# Mutating a nanobody against ribosomal RNA small subunit methyltransferase B

The target was ribosomal RNA small subunit methyltransferase B from Gammaproteobacteria.

Target sequence: MWLRVNAQQNSVENYRTLLAEIGILAETSPHPQALRLASPTSVQKLPHFSEGVVTVQDLSAQWAAALLEPQNDEWILDACAAPGGKTTHILELAPQAKVIALDVEAHRLKRVEENLARLNQQAIIVCGDATKPEQWLAEIGQSAVKFDRILLDAPCSATGVIRRHPDIKWLRQETDIAQLTTLQKIF

Starting nanobody, numbered sequentially along the chain: QVQLAETGGGLVQPGGARTLSCAASESIVDMYVMGWYRQAPGKPRELVAEITTLGNIYYGDSLKGRFTISRDNAANTVNLQMNNLAPEDTALYYCNAEPDMESGLPEYWGQGTQVTVSS

Predicted starting complex, target first:
């Protein structure tokens, strides 16, 4: 079980000490925010979890926001955002980024809201189809927005290829190549 | 491998009540988003209720007030209390365990239990 320590609230070293005080053993990693628990643990037992000090996230998923290199004041799309692990990580790295958290499943977006509130973060949450941006961009009053970065993390058969548009940094993790090609035609 | 077993289905008269129970084979109900879904013939599967690891509860749009989800960590079960049942509630009801965050853990589904509301 992997944790992400919120770098805006605590260090990995200090949080590891808090865990040790209650008998929870954790290991550091090359990732500066990651801790690996020796045993799976309920989030209710993690110190300051409800206060947004820590998030449960697999190590490979924690690299996604780092590789995206988000910057303050950028427009960033998280195209399959639920449950919000990467959306919240982007905002830890770039608190002034303009993040749109998109998912097709409305009930899963409530989990994104819950996690944003827990971490005291704000993002635009929208339910919609990533291939039909005109509809959901209009609903949020952002029809003229141009994204600086797009994170696309969906099941795929292919590689982690960053597909270039001159003005857009794409980060792809597990996206179907056909799905990515379709999205790049639209964006 | 976690197994989810639903019980409590069957025939119910209109206006009746029924409790569904989901037993997990491992102590997981406080580490996952536990949910109930249903699928009527010819319809897509829809959310009935879910309870997150923090204890937040979400219901399907038309089901709030009639259905209640609860979690028993000691018994390792998730229950669905259904009240004032109607023929439109006839469906196959599934238990689900989904990772609350991007933990890399797998999602689990039960085989489902049939609830049939007779006319």
């Amino acid at each position: 079980m992997w944790l992400r320590v919120n770098a805006q609230q605590n260090s990995v070293e200090n949080y590891r000490t808090l865990l040790a005080e209650i008998g929870i053993l954790a290991e550091t990693s090359p990732h500066p925010q990651a801790l690996r628990l020796a045993s799976p643990t309920s989030v209710q037992k993690l110190p300051h979890f409800s206060e947004g000090v820590v998030t449960v996230q697999d190590l490979s998923a924690q690299w996604a926001a780092a590789l995206l290199e988000p910057q303050n004041d950028e427009w960033i799309l998280d195209a399959c955002a639920a449950p919000g692990g990467k959306t919240t990580h982007i905002l830890e790295l770039a608190p002034q980024a303009k993040v749109i958290a998109l998912d097709v499943e409305a009930h899963r977006l409530k989990r994104v809201e819950e996690n944003l509130a827990r971490l005291n973060q704000q993002a635009i949450i929208v339910c919609g189809d990533a291939t039909k941006p005109e509809q959901w961009l209009a609903e949020i009053g952002q029809s003229a927005v141009k994204f600086d970065r797009i994170l696309l993390d969906a099941p795929c058969s292919a590689t982690g290829v960053i597909r270039r548009h001159p003005d857009i940094k794409w980060l792809r993790q597990e996206t179907d190549i056909a799905q990515l090609t379709t999205l790049q035609k639209i964006f | 491998q976690v197994q989810l077993a639903e019980t409590g289905g069957g025939l119910v008269q209109p206006g009746g009540a029924r409790t569904l129970s989901c037993a997990a084979s491992e102590s997981i109900v406080d580490m996952y988003v536990m949910g109930w879904y249903r699928q009527a013939p010819g319809k897509p599967r829809e959310l009935v209720a879910e309870i997150t690891t923090l204890g937040n509860i979400y219901y399907g749009d038309s089901l709030k007030g009639r259905f209640t989800i609860s979690r028993d960590n000691a018994a390792n079960t998730v229950n669905l209390q259904m009240n004032n049942l109607a023929p439109e509630d006839t469906a196959l009801y599934y238990c689900n365990a989904e990772p609350d965050m991007e933990s890399g853990l797998p999602e689990y589904w039960g085989q489902g239990t049939q609830v049939t509301v007779s006319s």

Every structure and binding outcome here was computed, and none was measured.

## Step 1: L54S, E98I, P99T

In the starting binder, the first incumbent, L54 in CDR2 lay against target F49. In CDR3, E98 formed salt bridges with target R108 and R111, and P99 grazed R111. Incorporating L54S, E98I and P99T was predicted to reduce affinity sharply. No reliable pose emerged, so any explanation was tentative, but the mutations removed both a hydrophobic contact and an acid facing the arginines.

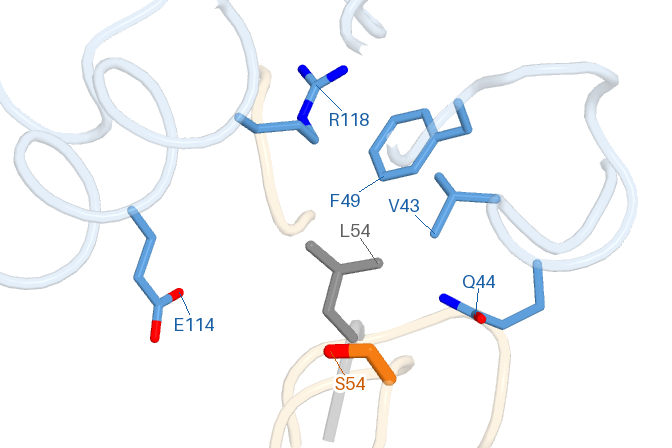
L54S near target V43, Q44 and F49, with the old side chain gray, the new one orange and target residues blue. These views use one predicted model apiece and draw its polar contacts as dashes; the text counts only contacts that most of the models share.

## Step 2: T53M, E102Y, S103H

Binder T53 made a backbone hydrogen bond to target Q44, and S103 brushed target V56 and D58. Binder E102 hydrogen-bonded to target Q57 and D58 and paired with K86. Grafting T53M, E102Y and S103H onto the incumbent loosened its predicted grip. M53 now touched target V43, Y102 lay on target M1 and V56, and H103 hydrogen-bonded to K86. These contacts apparently did not replace the lost polar network.

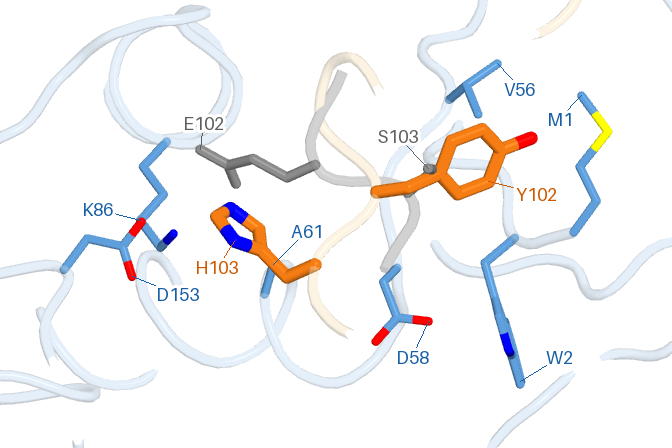
E102Y and S103H near target M1, V56, A61 and K86.

## Step 3: Y58H, G104D

Binder Y58 in CDR2 rested on target K110, while G104 in CDR3 scarcely reached target D58. The Y58H, G104D variant was predicted to bind more tightly and became the incumbent. H58 kept the K110 contact and added a hydrogen bond to target E114, a plausible source of the gain. D104 settled against target D58 despite their like charges, and its contribution could not be separated.

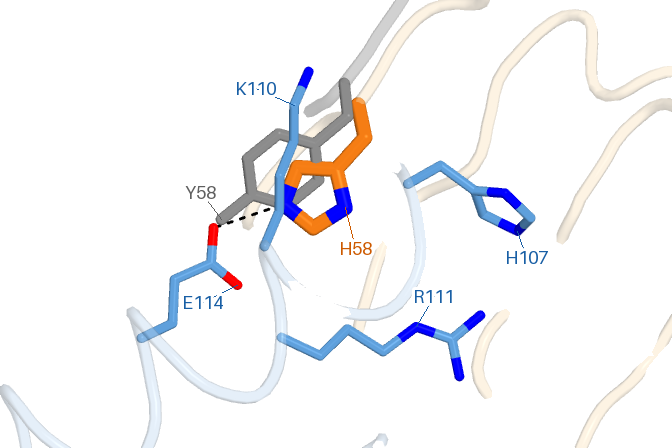
Y58H near target H107, K110, R111 and E114.

## Step 4: M101P, E102D, E107Q

Binder M101 nestled against target T55, V56 and N115, E102 linked target Q57, D58 and K86, and E107 had no stable partner. With M101P, E102D and E107Q, binding was expected to be much poorer. P101 kept only V56, D102 lacked the salt bridge, and the pose moved, pulling CDR1 off target P40 and T41. Reshaping CDR3 seemed to have disturbed the wider interface.

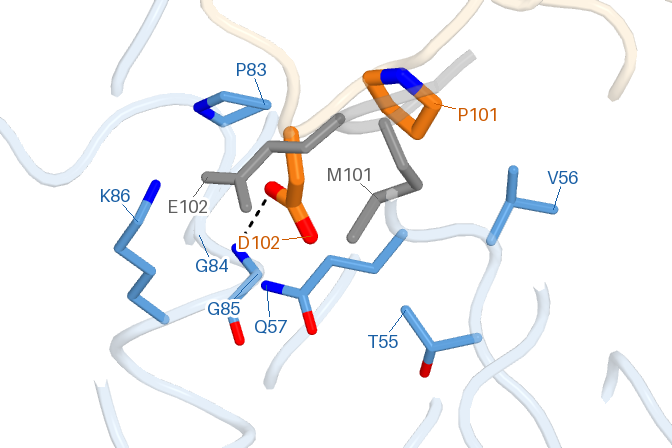
E102D and M101P near target V56, Q57, G85 and K86.

## Step 5: P99R, M101P, E107Q

Neither P99 nor E107 of the binder held the target steadily, whereas M101 covered target T55, V56 and N115. Together, P99R, M101P and E107Q greatly weakened predicted affinity. R99 found no lasting partner, P101 touched only target P83, and binder M31 left target P40 and T41 as the pose shifted. In this setting, proline apparently could not fill the methionine's place.

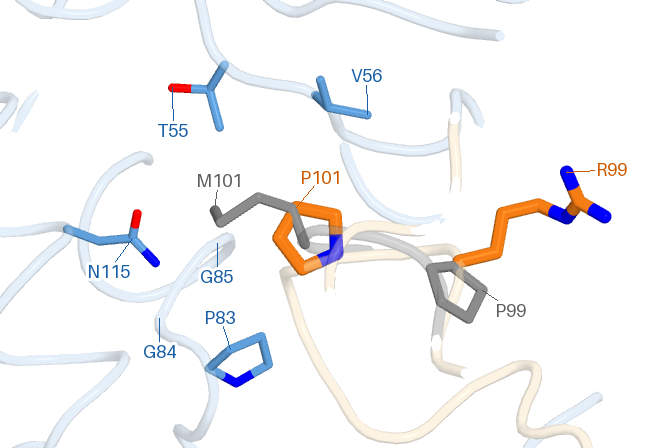
M101P and P99R near target T55, V56, P83 and N115.

## Step 6: P99R, M101P, E102D

The binder was altered by P99R, M101P and E102D, covering the uninvolved P99, the M101 contact around target V56 and the E102 salt bridge to target K86. Its modelled grip loosened, though less than in steps 4 and 5. The pose moved again, but P101 touched target V56 and P83, and D102 hydrogen-bonded to target Q57 and the backbone of G85 and K86. Those bonds may have softened the loss.

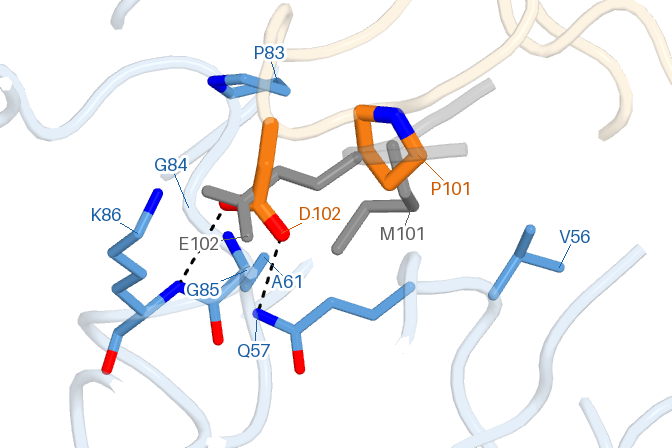
E102D and M101P near target Q57, P83, G85 and K86.

## Step 7: D30E, V33P, E98Y

In CDR1, binder D30 made a backbone hydrogen bond to target S42, and V33 leaned on target R111. Binder E98 paired with R108 and R111. Incorporating D30E, V33P and E98Y was predicted to cut affinity steeply. E30 touched S42 without the bond, P33 stayed on R111, and Y98 only skimmed the arginines. As in step 1, losing the carboxylate was a likely cause.

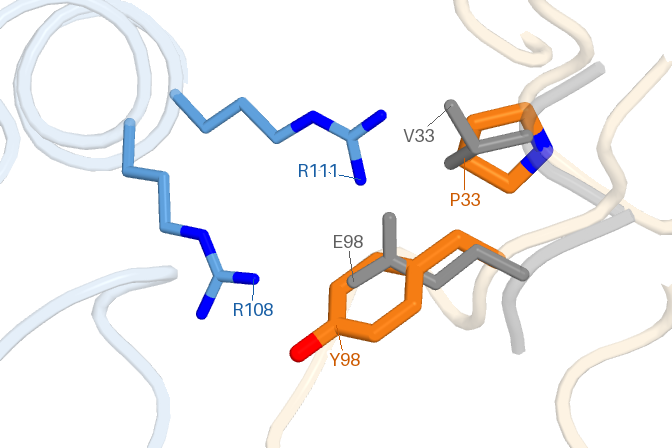
E98Y and V33P near target R108 and R111.

## Step 8: D30L, T53V, L54R

Binder D30 and T53 made backbone hydrogen bonds to target S42 and Q44, respectively, and L54 covered target V43 and F49. Grafting on D30L, T53V and L54R weakened the predicted hold. V53 kept its bond, but L30 hardly reached S42. R54 stayed on F49 while bringing a positive charge near target R118, so repulsion may have added to the cost of a looser CDR1.

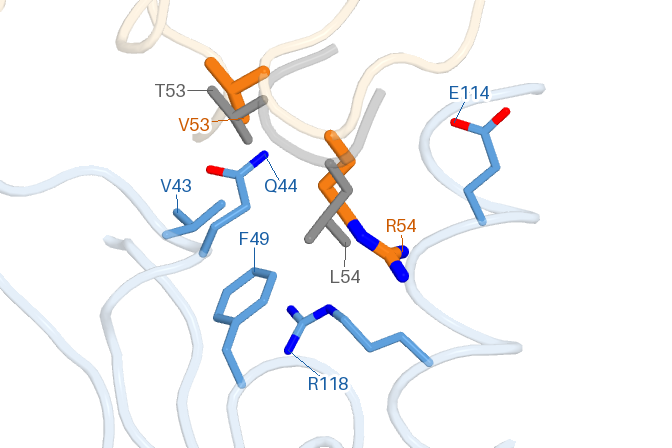
L54R and T53V near target V43, Q44, F49 and R118.

## Step 9: L54Y, E102Y, S103Y

Binder L54 sat on target V43 and F49, E102 bonded to target Q57, D58 and K86, and S103 made only glancing contact. The L54Y, E102Y, S103Y variant was predicted to bind far less tightly. Y54 preserved the hydrophobic contacts, Y103 found no steady partner, and Y102 rested on target Q57 and G85 without polar bonds. Echoing step 2, tyrosine seemed a poor substitute for the acid at 102.

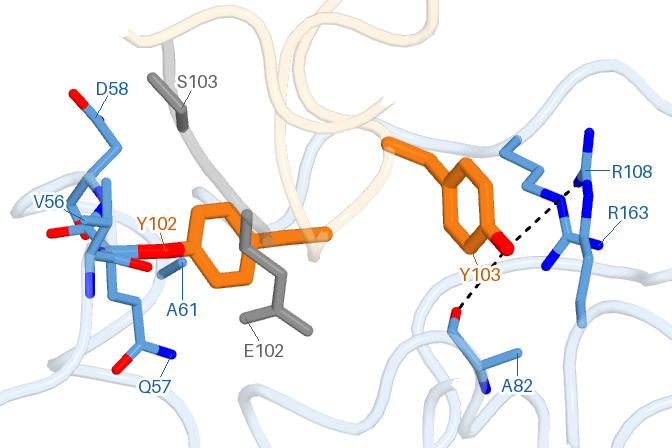
E102Y and S103Y near target V56, Q57, D58 and A61.

## Step 10: E102D, E107Q

Binder E102 supplied the salt bridge to target K86, and E107 had no consistent contact. With E102D and E107Q, binding was expected to be comparable, and the incumbent stayed. D102 hydrogen-bonded to the backbone of target D58, while binder D104 took over K86. The neighbouring acid probably compensated for the shortened one.

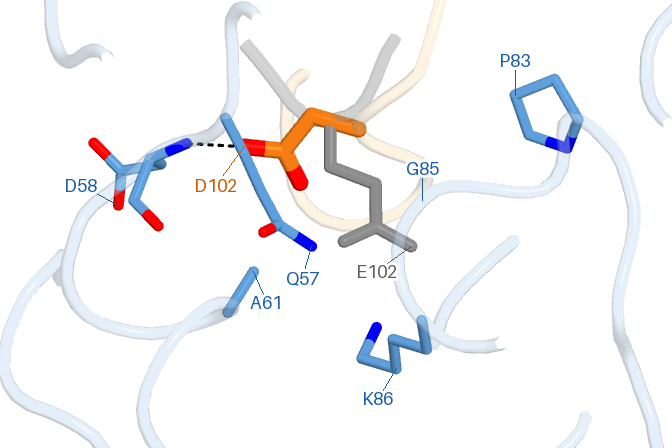
E102D near target Q57, D58, G85 and K86.

## Step 11: N56L, Y59F, E98D

Binder N56 hydrogen-bonded to target E114, Y59 grazed target K110, and E98 bridged target R108 and R111. Together, N56L, Y59F and E98D severely weakened predicted affinity. No dependable pose was available to interpret. Leucine's side chain cannot hydrogen-bond, and aspartate may have been too short for the arginines, but neither effect was isolated.

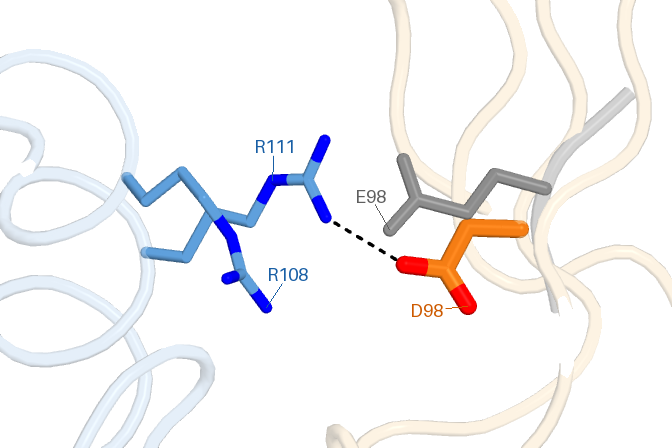
E98D near target R108 and R111.

## Step 12: T53S, E102D, D104G

Binder T53 bonded to target Q44, E102 to target Q57, D58 and K86, and D104 lay against target D58. The binder was altered by T53S, E102D and D104G. Its modelled grip stayed about the same, and the incumbent was retained. S53 kept the backbone bond, D102 preserved the polar network, and G104 made little contact. The acid at 104 thus looked dispensable here, which hinted that H58 had driven step 3.

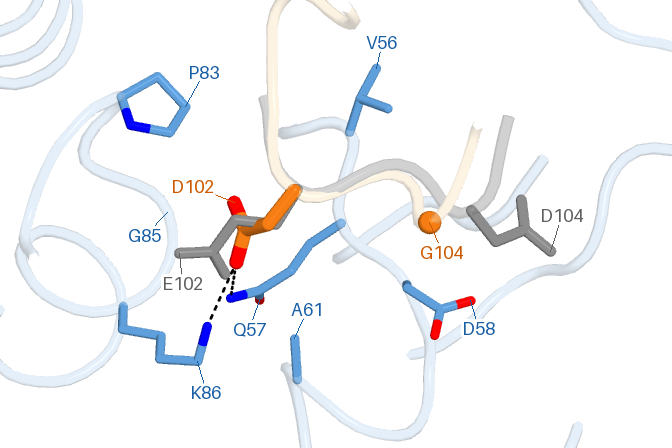
E102D and D104G near target Q57, D58 and K86.

## Step 13: M31G, E50D, H58N

Binder M31 spanned target P40, T41 and S42, E50 paired with target R111, and H58 engaged target K110 and E114. Incorporating M31G, E50D and H58N was predicted to lower affinity substantially. D50 kept its salt bridge, but G31 lost steady contact, the pose shifted, and neither N58 nor binder N56 hydrogen-bonded to E114. Giving up support in both CDR1 and CDR2 probably explained the fall.

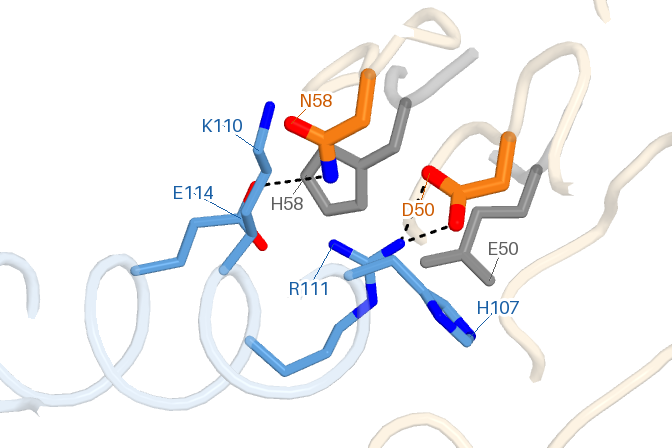
H58N and E50D near target K110, R111 and E114.

## Step 14: M101P, E107Q

Binder M101 contacted target T55, V56 and N115, while E107 remained unengaged. Grafting M101P and E107Q onto the incumbent loosened its predicted grip considerably. P101 reached only target P83, and Q107 had no steady partner. Since E107Q had been tolerated in step 10, proline was the likely culprit in this version of the loop.

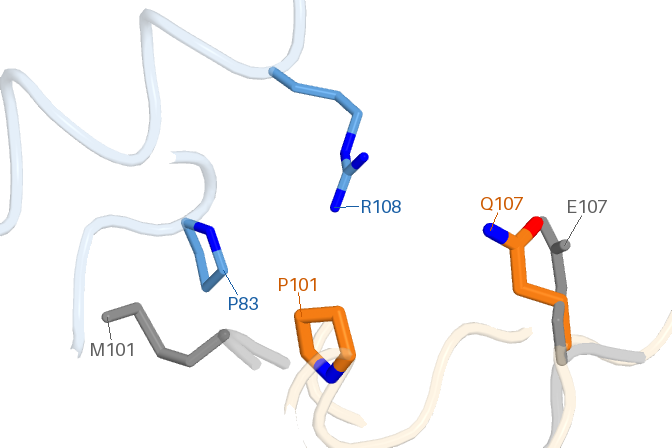
M101P and E107Q near target P83 and R108, with the old binder laid onto the new pose.

## Step 15: H58F, M101A, S103F

Binder H58 hydrogen-bonded to target E114, M101 lay across target T55, V56 and N115, and S103 brushed target V56 and D58. The H58F, M101A, S103F variant was predicted to bind much less tightly. F58 retained target K110 but not the bond, and A101 kept only V56. Closer packing of F103 on V56 and D58 apparently could not offset those losses.

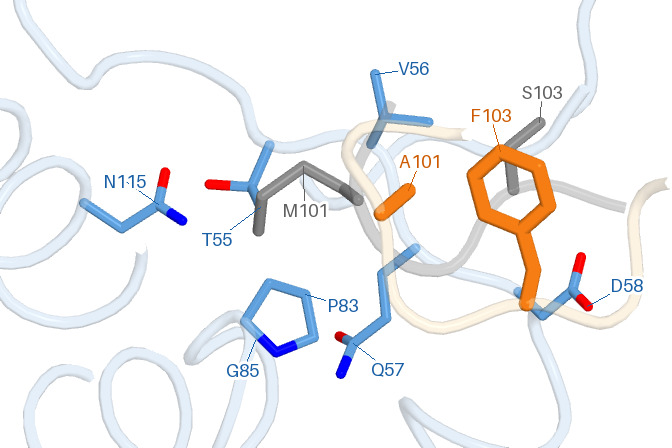
M101A and S103F near target T55, V56, D58 and N115.

## Step 16: M31L, E102D, E107Q

Binder M31 lay along target P40, T41 and S42, E102 bonded to target Q57, D58 and K86, and E107 had no regular partner. With M31L, E102D and E107Q, binding was expected to be better, and this variant became the incumbent. L31 rested on P40 and T41, D102 bonded to the D58 backbone, and binder T52 gained target R111. Only M31L distinguished this design from step 10, so leucine earned the credit. Its branched shape may have fitted better, though the contacts did not show why.

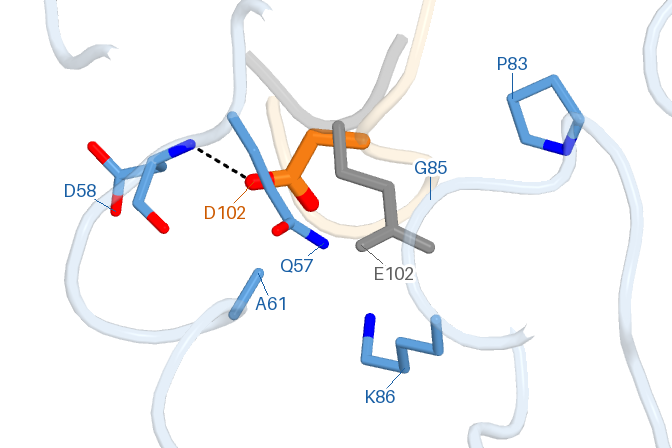
E102D near target Q57, D58, G85 and K86.

## Step 17: P99R, M101P, L105G

Binder P99 grazed target R111, M101 touched target T55, V56, G85 and N115, and L105 leaned on target D58. Together, P99R, M101P and L105G improved predicted affinity, giving a new incumbent. R99 now covered V56, while P101 fitted against target T55, P83, G84, G85 and N115 and made a backbone hydrogen bond with G85. G105 lost contact, but binder D100 gained a salt bridge to R111 and a hydrogen bond to N115. Glycine's flexibility may have let the loop seat a proline that had fitted poorly before, although L31 and the combined D102 and Q107 background also differed from those attempts.

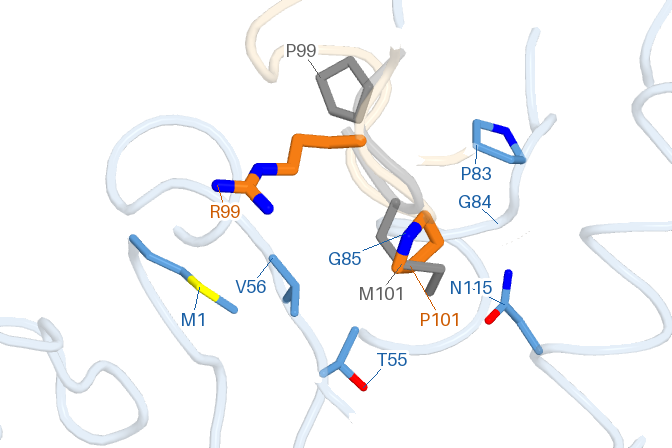
M101P and P99R near target V56, P83, G85 and N115.

## What the target wants from a binder

The best design came from step 17 and carried M31L, Y58H, P99R, M101P, E102D, G104D, L105G and E107Q. It had a confident modelled interface and was predicted to bind far better than the start.

Final sequence: QVQLAETGGGLVQPGGARTLSCAASESIVDLYVMGWYRQAPGKPRELVAEITTLGNIHYGDSLKGRFTISRDNAANTVNLQMNNLAPEDTALYYCNAERDPDSDGPQYWGQGTQVTVSS

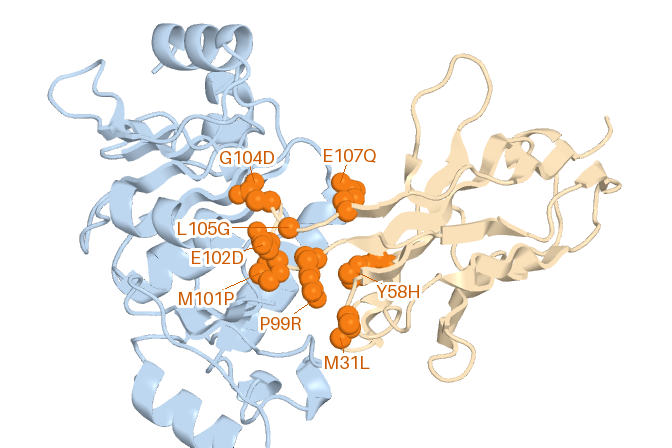
The final complex, with the target pale blue, the binder pale orange and the changed side chains as orange spheres.

The predictions favored acids facing the target's helical arginines: binder E98 against R108 and R111, with E50 and D100 also on R111. Along that helix, they favored hydrogen-bond donors for target E114, supplied by binder N56 and H58. Leucine suited binder position 31, on target P40 to S42, and position 54, on target V43 and F49.

In CDR3, the predictions favored an acid at 102 beside target Q57 and D58, with either it or D104 pairing with target K86. Position 101 needed broad contact around target T55 and N115. Methionine provided this, whereas proline did so only in the loop containing R99, D102 and G105.

The predictions disfavored designs that replaced E98, put tyrosine at 102, shrank 31 to glycine or 101 to alanine, placed serine or arginine at 54, or lost the hydrogen bonds to target E114. Those mutations all came in combinations, so their individual costs remained inferences.